Client: The target is the sulfurtransferase TusA from Pseudomonadota: MHFDRELDVKGLNCPLPILRTKKALAEMSTGEVLHVLATDPGAVKDFEAFARQTGNELLSRSETGKVFEFFLRRK

The starting antibody Fv is: VH: EVQLVQSGAEVKKPGSSVKVSCKASGGSFDNYFTSWVRQAPGQGLEWMGVINGRYGTTNYAQKFQGRVTITADESTSTAYMELSSLRSEDTAVYYCARMSIFSAALEYWGQGTLVTVSS VL: NFMLTQPHSVSESPGKTVTISCTRSSGSDDYLPDQWYQQRPGSAPTTVIYEGDKRASGVPDRFSGSIDSSSNSASLTISGLKTEDEADYYCQSANVINYQVVFGGGTKLTVL

Folding the sequences together gives this model.
Amino acid sequence: MHFDRELDVKGLNCPLPILRTKKALAEMSTGEVLHVLATDPGAVKDFEAFARQTGNELLSRSETGKVFEFFLRRK
Amino acid sequence: EVQLVQSGAEVKKPGSSVKVSCKASGGSFDNYFTSWVRQAPGQGLEWMGVINGRYGTTNYAQKFQGRVTITADESTSTAYMELSSLRSEDTAVYYCARMSIFSAALEYWGQGTLVTVSS
Amino acid sequence: NFMLTQPHSVSESPGKTVTISCTRSSGSDDYLPDQWYQQRPGSAPTTVIYEGDKRASGVPDRFSGSIDSSSNSASLTISGLKTEDEADYYCQSANVINYQVVFGGGTKLTVL
């Protein structure tokens, strides 16, 4: 899937994956896509809540091994 | 509205441990980051750490690393903070607070628990 | 380690405006916008401002927050001061690299 920026937050626990994602999206333009790599076991719920609350669109998520991947479109 | 109710005041001897509880009620339970903050008499606020109450993952303040253990029991909506090897300078009011993961703001605060460490 | 520095005390007359500063010791932009808390004697803190400039629910619009990135500072401004505004005020931020939450030392506001 296309993305404009990648953010690697593997090995980080709550709330760092979300906080760093928020910072990265704030530096991006509307419509750009952020690819996020995370290993925090709470990441799926956290990123779903983040997208819902902030209005950034969660385009897809997947899991390969213990790595979660998220694609978020900047609103 | 979320309400946070903490366990009662405690008097402890140096070298012992204390465990303070924080029970949440009301509001949405699905976003449960509980932070612990203390305040010594006449002093400012000092952050101790945070837990994700669903998954048990934690981040601790560097100052308390090795002495603090924060845990949670999702089935009872309760978080706990245990501080070991107590010293007289650990005398403080200990607060729990619900933290927004989106801003790190402490949105709702418990009433506080006074812990007195005296010889 | 970073620190948040606040004046120890400020005072002003009822009806006037006061500004409380909060200056970060590091110029890094790895910090979140500041939060502000009000604490009256014998009470738990309550949130006044979050994300730098947003008022918490129920907070009067005479409370406002601002961020000045060029000076690494945040400010809480209280206009139309009332005697009930007399309290301790704390700023707070977090470093997004290592997630260390830091409070300022607190500012005692006296309304004369």

What does the site look like?

Consultant: Numbering sequentially along each chain, the heavy chain covers target loop residues N13, C14 and P41, and reaches a helical patch around I18, D46 and F50. The light chain meets target P15, L16 and L19, beside the basic R20, K22 and K23. All structures and binding effects here are computed predictions, not laboratory measurements.

Client: Do heavy-chain F102Y and light-chain Y99I tend to improve or spoil binding?

Consultant: They are predicted to do neither, so the parent sequence stays. Heavy-chain Y102 keeps target F50 and Q53 but loses I18, A49 and a backbone hydrogen bond to K22. The smaller light-chain I99 holds target P15 and L16 but no longer reaches L19.

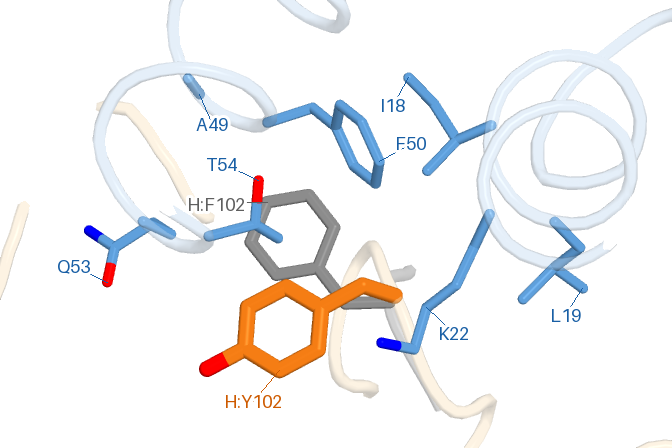
Heavy-chain F102Y, with the old side chain gray, the new one orange, and target residues including I18, F50 and Q53 blue. Here and below, any dashes link polar atoms that lie close in one sampled model; the discussion ignores those that don't recur across predictions.

Client: Should heavy-chain Y32F with N52T be avoided?

Consultant: Not necessarily; the pair is neutral in the prediction and is not kept. Position 32 makes no lasting contact either way. T52 only grazes target C14 and P15, whereas asparagine rests against C14.

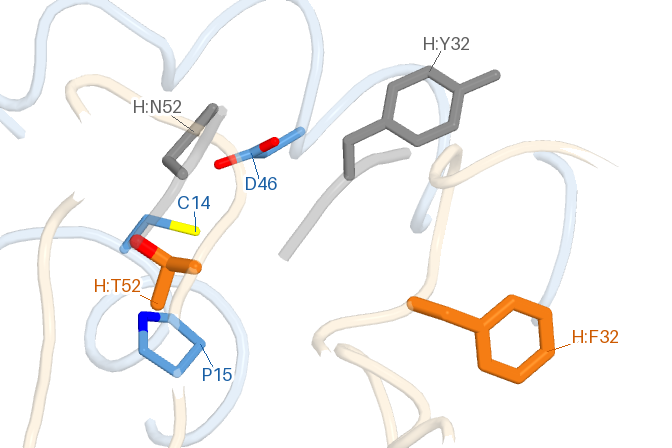
Heavy-chain N52T and Y32F with target C14, P15 and D46.

Client: Are heavy-chain N52E and light-chain D30Y bad news for binding?

Consultant: Neither good nor bad, as modelled, so the parent sequence stands. Heavy-chain 52 still lies against target C14, and light-chain 30 still skims K23. A salt bridge appears between heavy-chain R54 and target D46, without evident net benefit.

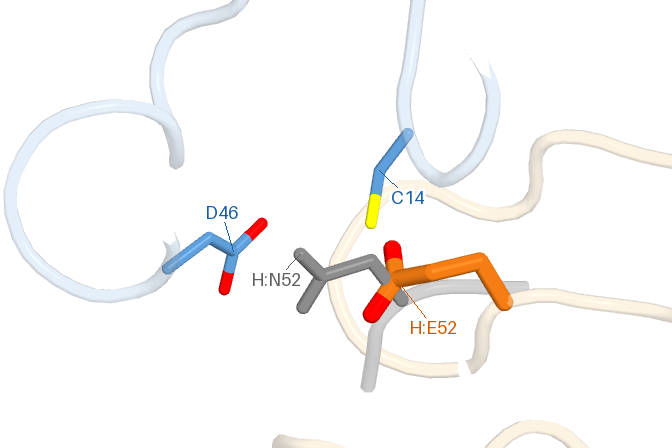
Heavy-chain N52E with target C14 and D46.

Client: Do heavy-chain M99F and light-chain I97E improve or spoil binding?

Consultant: They improve predicted binding greatly, and this variant becomes the parent sequence. Where methionine has no stable contact, heavy-chain F99 presses on target P15 and L19, plausibly filling a hydrophobic gap. Light-chain E97 keeps the backbone hydrogen bond to target R20, and its charge may suit that basic neighborhood. Among other adjustments, heavy-chain D30 gains a salt bridge to target R52. Neither change can take sole credit.

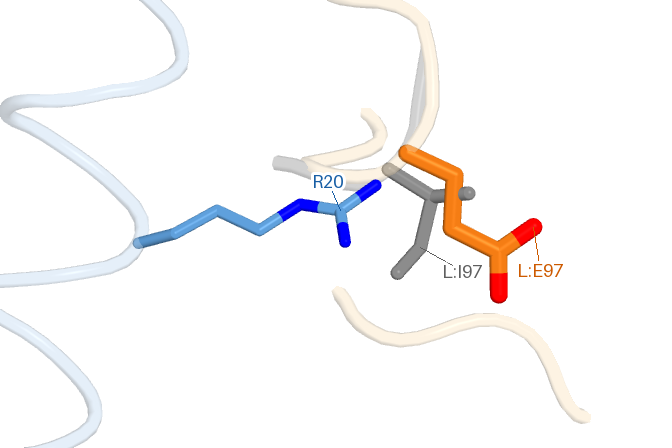
Light-chain I97E with target R20.

Client: Should I avoid heavy-chain D30R with light-chain N98E?

Consultant: Yes, predicted binding drops. Heavy-chain R30 loses the aspartate's contact with target A49 and its salt bridge to target R52, which an arginine might repel. Light-chain 98 gives up only a faint contact with target L16.

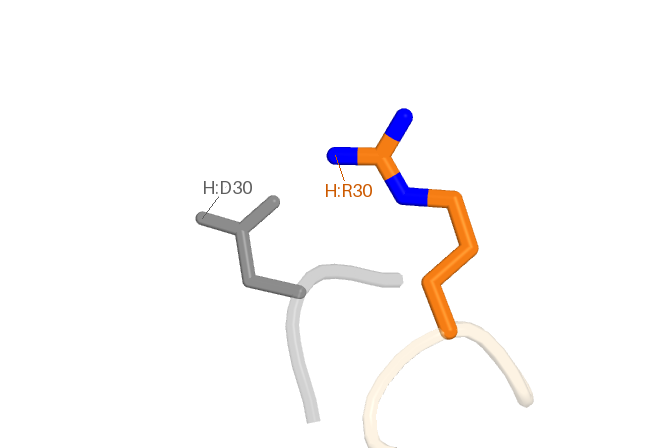
Heavy-chain D30R, with the old binder laid onto the new pose and no target residue near enough to draw.

Client: Are heavy-chain F33D and light-chain E97D bad news?

Consultant: Yes, they are predicted to weaken binding. The heavy-chain F33 ring covers target C14, P15 and D46, whereas aspartate just brushes the first two and may be unwelcome near acidic D46. Light-chain D97 adds a salt bridge to target R20, but that does not rescue the pair.

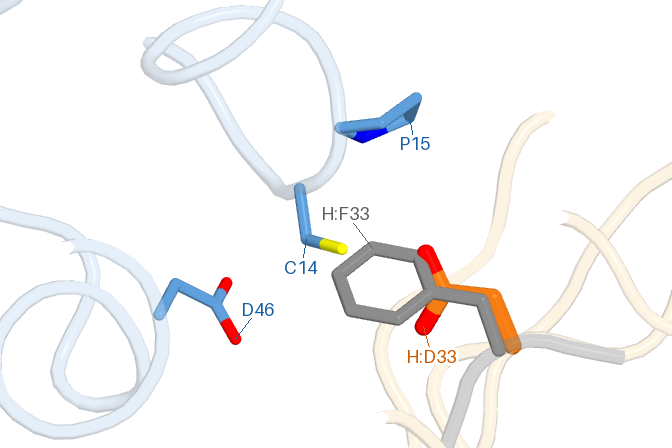
Heavy-chain F33D with target C14, P15 and D46.

Client: Do heavy-chain F33K and T58L help or spoil binding?

Consultant: They seem to do neither in the prediction, and are not kept. K33 retains target C14 and loses P15, but forms a salt bridge with D46, while L58 gains a backbone hydrogen bond to target N13. These polar gains may offset losing the ring.

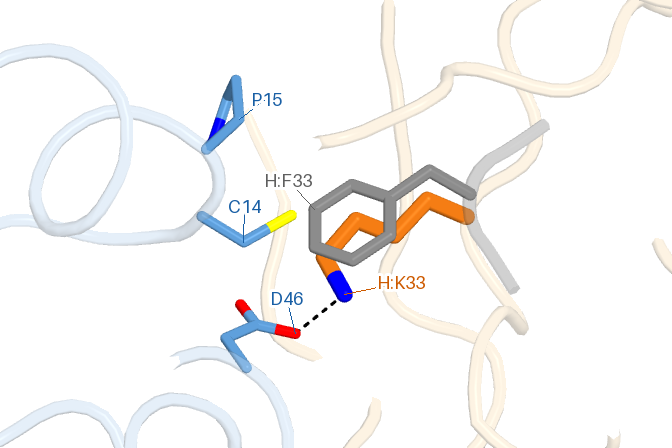
Heavy-chain F33K with target C14, P15 and D46.

Client: Should heavy-chain T57L with light-chain L32M be avoided?

Consultant: Yes, computed binding falls. Heavy-chain 57 still skims target C14, D40 and P41, and light-chain 32 still rests on L19, so the contacts do not explain the loss.

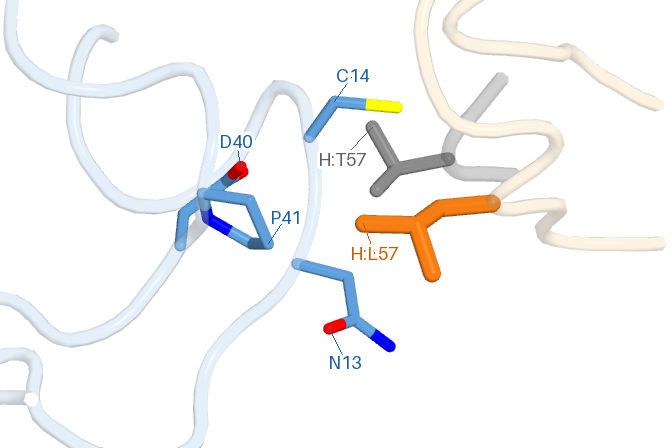
Heavy-chain T57L with target N13, C14, D40 and P41.

Client: Is heavy-chain D30R with Y32F bad news?

Consultant: Yes, it's bad news for predicted binding. R30 again loses target A49 and R52, while position 32 stays out of contact. Two weaker variants share D30R, making it the likelier cause.

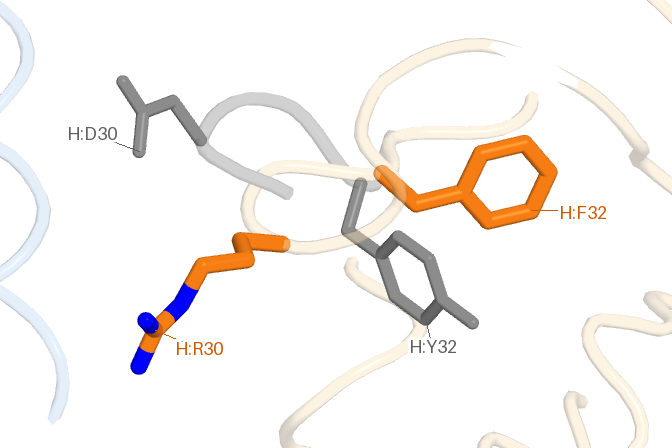
Heavy-chain D30R and Y32F, with the old binder laid onto the new pose and no target residue near enough to draw.

Client: Do heavy-chain N52T and light-chain Y99F tend to improve or spoil binding?

Consultant: They are predicted to improve it, and both join the parent sequence. Heavy-chain T52 trades a hydrogen bond to target D46 for one to the C14 backbone. Light-chain F99 keeps target P15, L16 and L19, so the hydroxyl seems dispensable. The pose shifts: heavy-chain I101 gains target P15 and D46, while heavy-chain F33 leaves C14 and P15, and heavy-chain D30 loses its salt bridge. Since the earlier pair containing N52T is neutral, any benefit from it may depend on context.

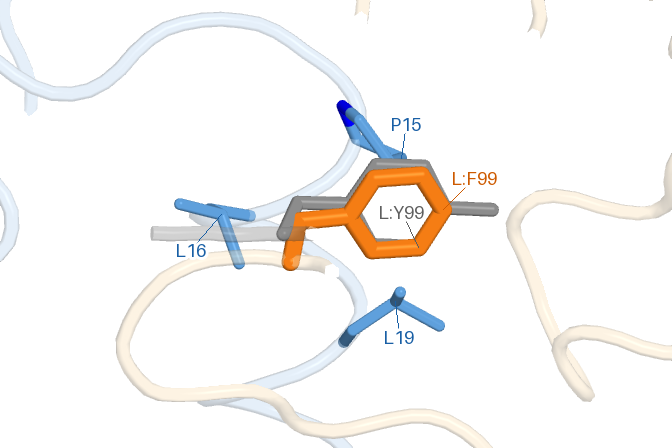
Light-chain Y99F with target P15, L16 and L19.

Client: Should I avoid heavy-chain T52N with F99S?

Consultant: Yes, predicted binding drops sharply. N52 loses the hydrogen bond to the target C14 backbone, and serine seems too small to reach target P15 as the ring does. Either loss could contribute.

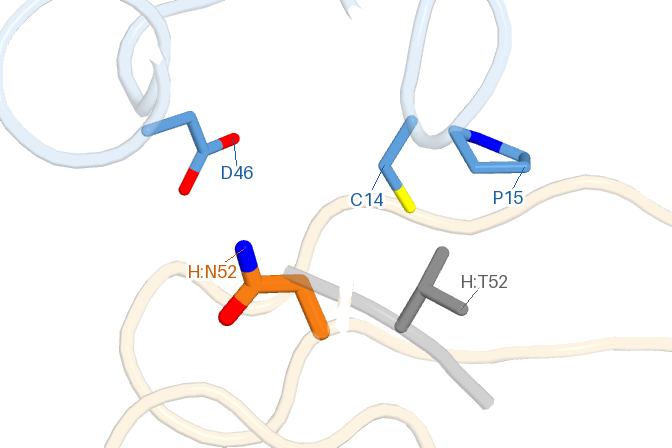
Heavy-chain T52N with target C14, P15 and D46.

Client: Are heavy-chain Y32F and A104S bad news?

Consultant: Yes, very bad news for modelled binding. A104 sits against target L19, whereas serine only grazes L19 and K22. A hydroxyl may be costly beside that leucine. Position 32 still makes no lasting contact, and these small differences hardly explain so large a drop.

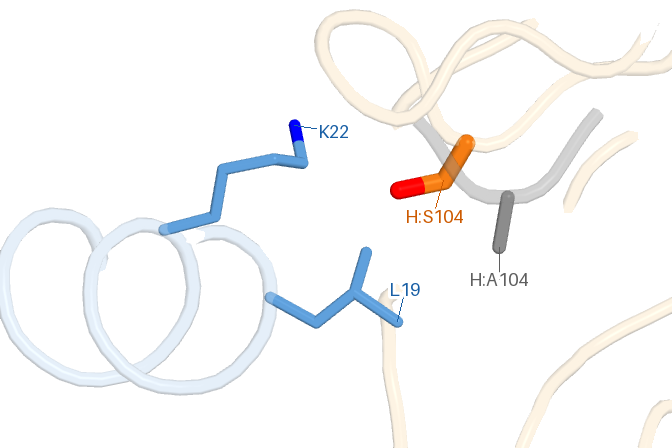
Heavy-chain A104S with target L19 and K22.

Client: Do light-chain K54E and N95G improve or spoil binding?

Consultant: They improve it in the prediction, and both enter the parent sequence. Neither position holds a target contact before or after, but heavy-chain I101 gains target C14, and light-chain Y31 gains a backbone hydrogen bond to K23. The effect is presumably indirect: glutamate may suit the basic target helix, or glycine may let its loop settle.

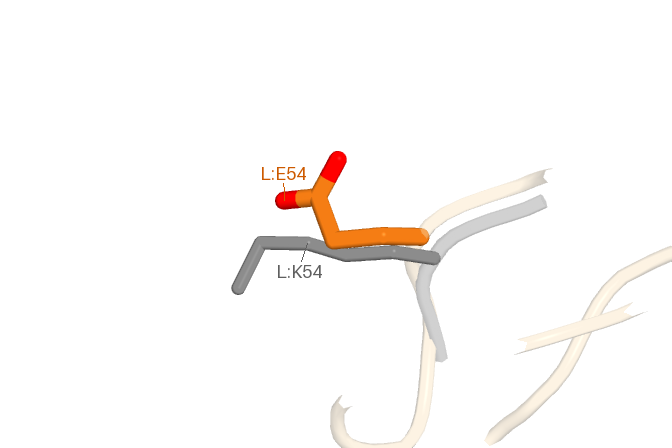
Light-chain K54E, with no target residue near enough to draw.

Client: Should heavy-chain G53P with light-chain E97I be avoided?

Consultant: Yes, binding is expected to drop. Heavy-chain 53 loses a slight contact with target C14, neighboring T52 loses its hydrogen bond, and heavy-chain Y55 leaves target P41, suggesting that proline distorts the loop. Light-chain I97 keeps the backbone bond to target R20, though losing the charge may matter too.

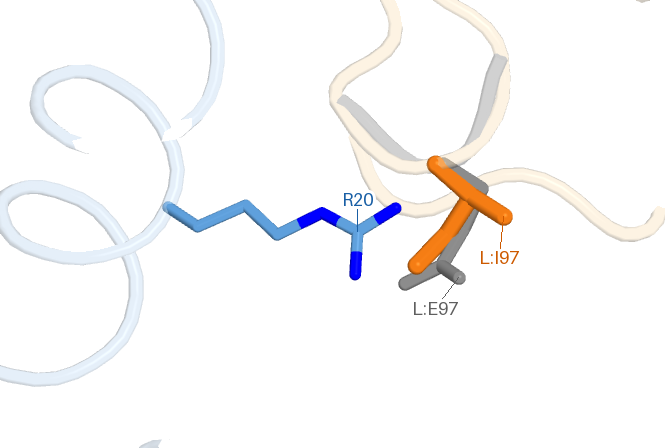
Light-chain E97I with target R20.

Client: Are heavy-chain Y55S and I101R bad news?

Consultant: Yes, predicted binding is far weaker. S55 no longer reaches target P41. R101 forms a salt bridge with target D46 but gives up isoleucine's fit against C14 and P15. The charge pair apparently cannot replace the packing lost at both positions.

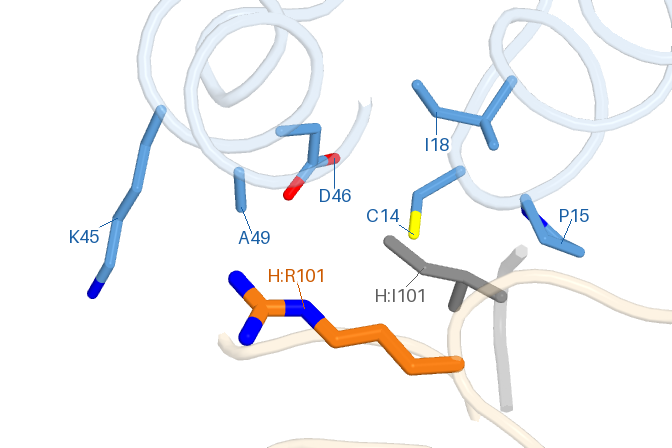
Heavy-chain I101R with target residues including C14, P15 and D46.

Client: Do light-chain E97M and F99R help or spoil binding?

Consultant: They are predicted to spoil it badly. No reliable bound arrangement emerges, so the new contacts are unknown. Plausibly, arginine suits hydrophobic target P15, L16 and L19 poorly, and removing an acid near target R20 adds to the mismatch.

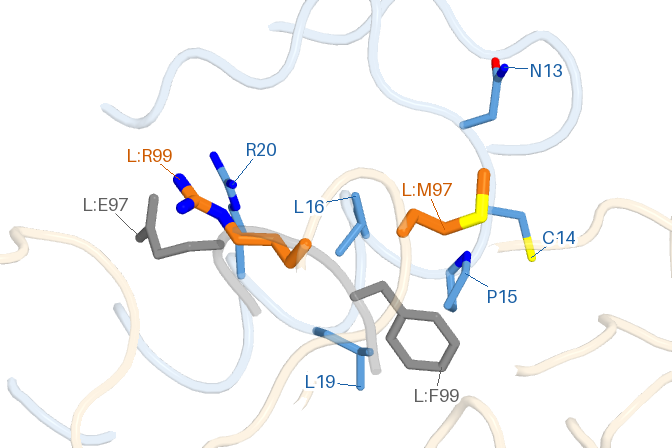
Light-chain F99R and E97M with target residues including P15, L16, L19 and R20.

Client: Should I avoid heavy-chain T57I with F102N?

Consultant: Not necessarily; the computed effect is neutral, and the parent sequence stays. I57 settles against target N13. N102 loses target I18 and A49 but keeps F50, adds T54 and hydrogen-bonds to Q53. New polar contacts from heavy-chain D30 and N31 may also compensate for the missing ring.

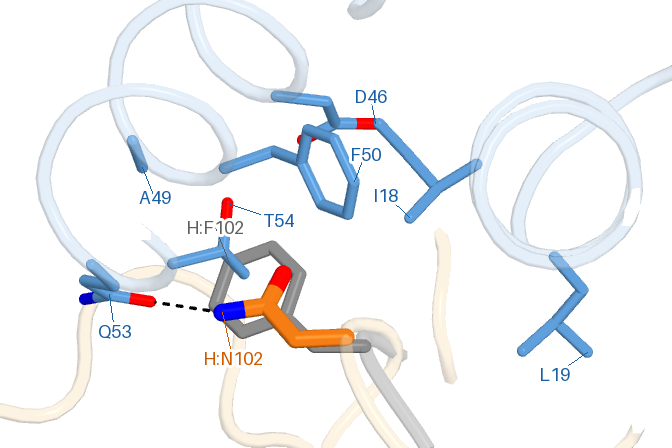
Heavy-chain F102N with target residues including I18, F50, Q53 and T54.

Client: Are heavy-chain Y55V and I101Y bad news?

Consultant: Yes, bad news for predicted binding. V55 falls short of target P41. Y101 meets target I18 and hydrogen-bonds to D46, but leaves C14 and P15. Again, a polar gain seems not to repay the lost packing.

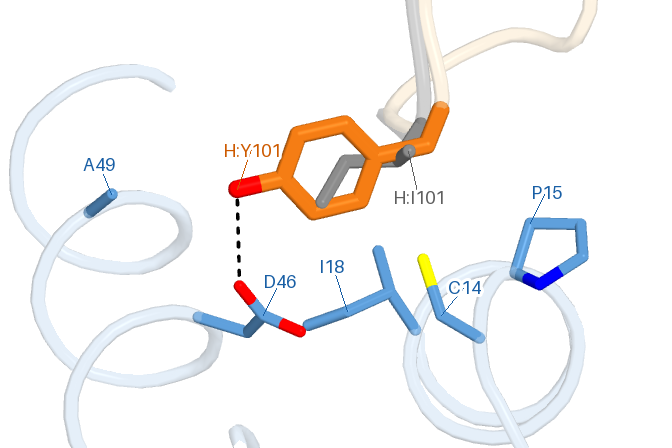
Heavy-chain I101Y with target residues including C14, P15, I18 and D46.

Client: Which design is best overall?

Consultant: The one carrying heavy-chain N52T and M99F with light-chain K54E, N95G, I97E and Y99F. It is predicted to bind far better than the start, with a confidently modelled interface. Its sequence is: VH: EVQLVQSGAEVKKPGSSVKVSCKASGGSFDNYFTSWVRQAPGQGLEWMGVITGRYGTTNYAQKFQGRVTITADESTSTAYMELSSLRSEDTAVYYCARFSIFSAALEYWGQGTLVTVSS VL: NFMLTQPHSVSESPGKTVTISCTRSSGSDDYLPDQWYQQRPGSAPTTVIYEGDERASGVPDRFSGSIDSSSNSASLTISGLKTEDEADYYCQSAGVENFQVVFGGGTKLTVL

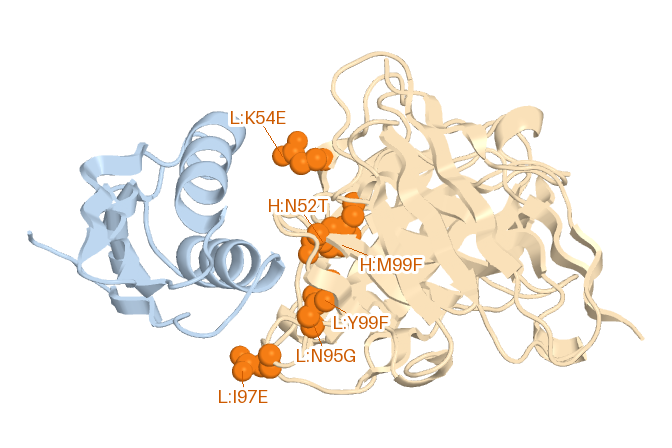
The whole final complex, with the target pale blue, the binder pale orange, and side chains that differ from the start as orange spheres.

Client: What does this target want from a binder?

Consultant: The predictions favor hydrophobic cover over target C14, P15, L16 and L19. That comes from phenylalanine at position 99 of both chains, heavy-chain I101 and the small A104, and light-chain L32 and V96. Alongside, heavy-chain T52 hydrogen-bonds to the target C14 backbone, and the heavy-chain Y55 ring reaches P41. Heavy-chain F102 covers target I18, A49, F50 and Q53, though variants with tyrosine or asparagine there hold level.

Along the basic target helix, they favor acids and backbone hydrogen bonds. Light-chain E51 pairs with target K22, light-chain V96 and E97 bond to R20, and light-chain Y31 bonds to K23.

They disfavor variants with arginine at heavy-chain 30 or 101 or light-chain 99. On the heavy chain, they also disfavor aspartate at 33, proline at 53, a small residue at 55, tyrosine at 101, and serine at 99 or 104. A new salt bridge is no guarantee of improvement, especially when packing is lost. Because every variant carries two changes, these preferences at single positions remain inferences.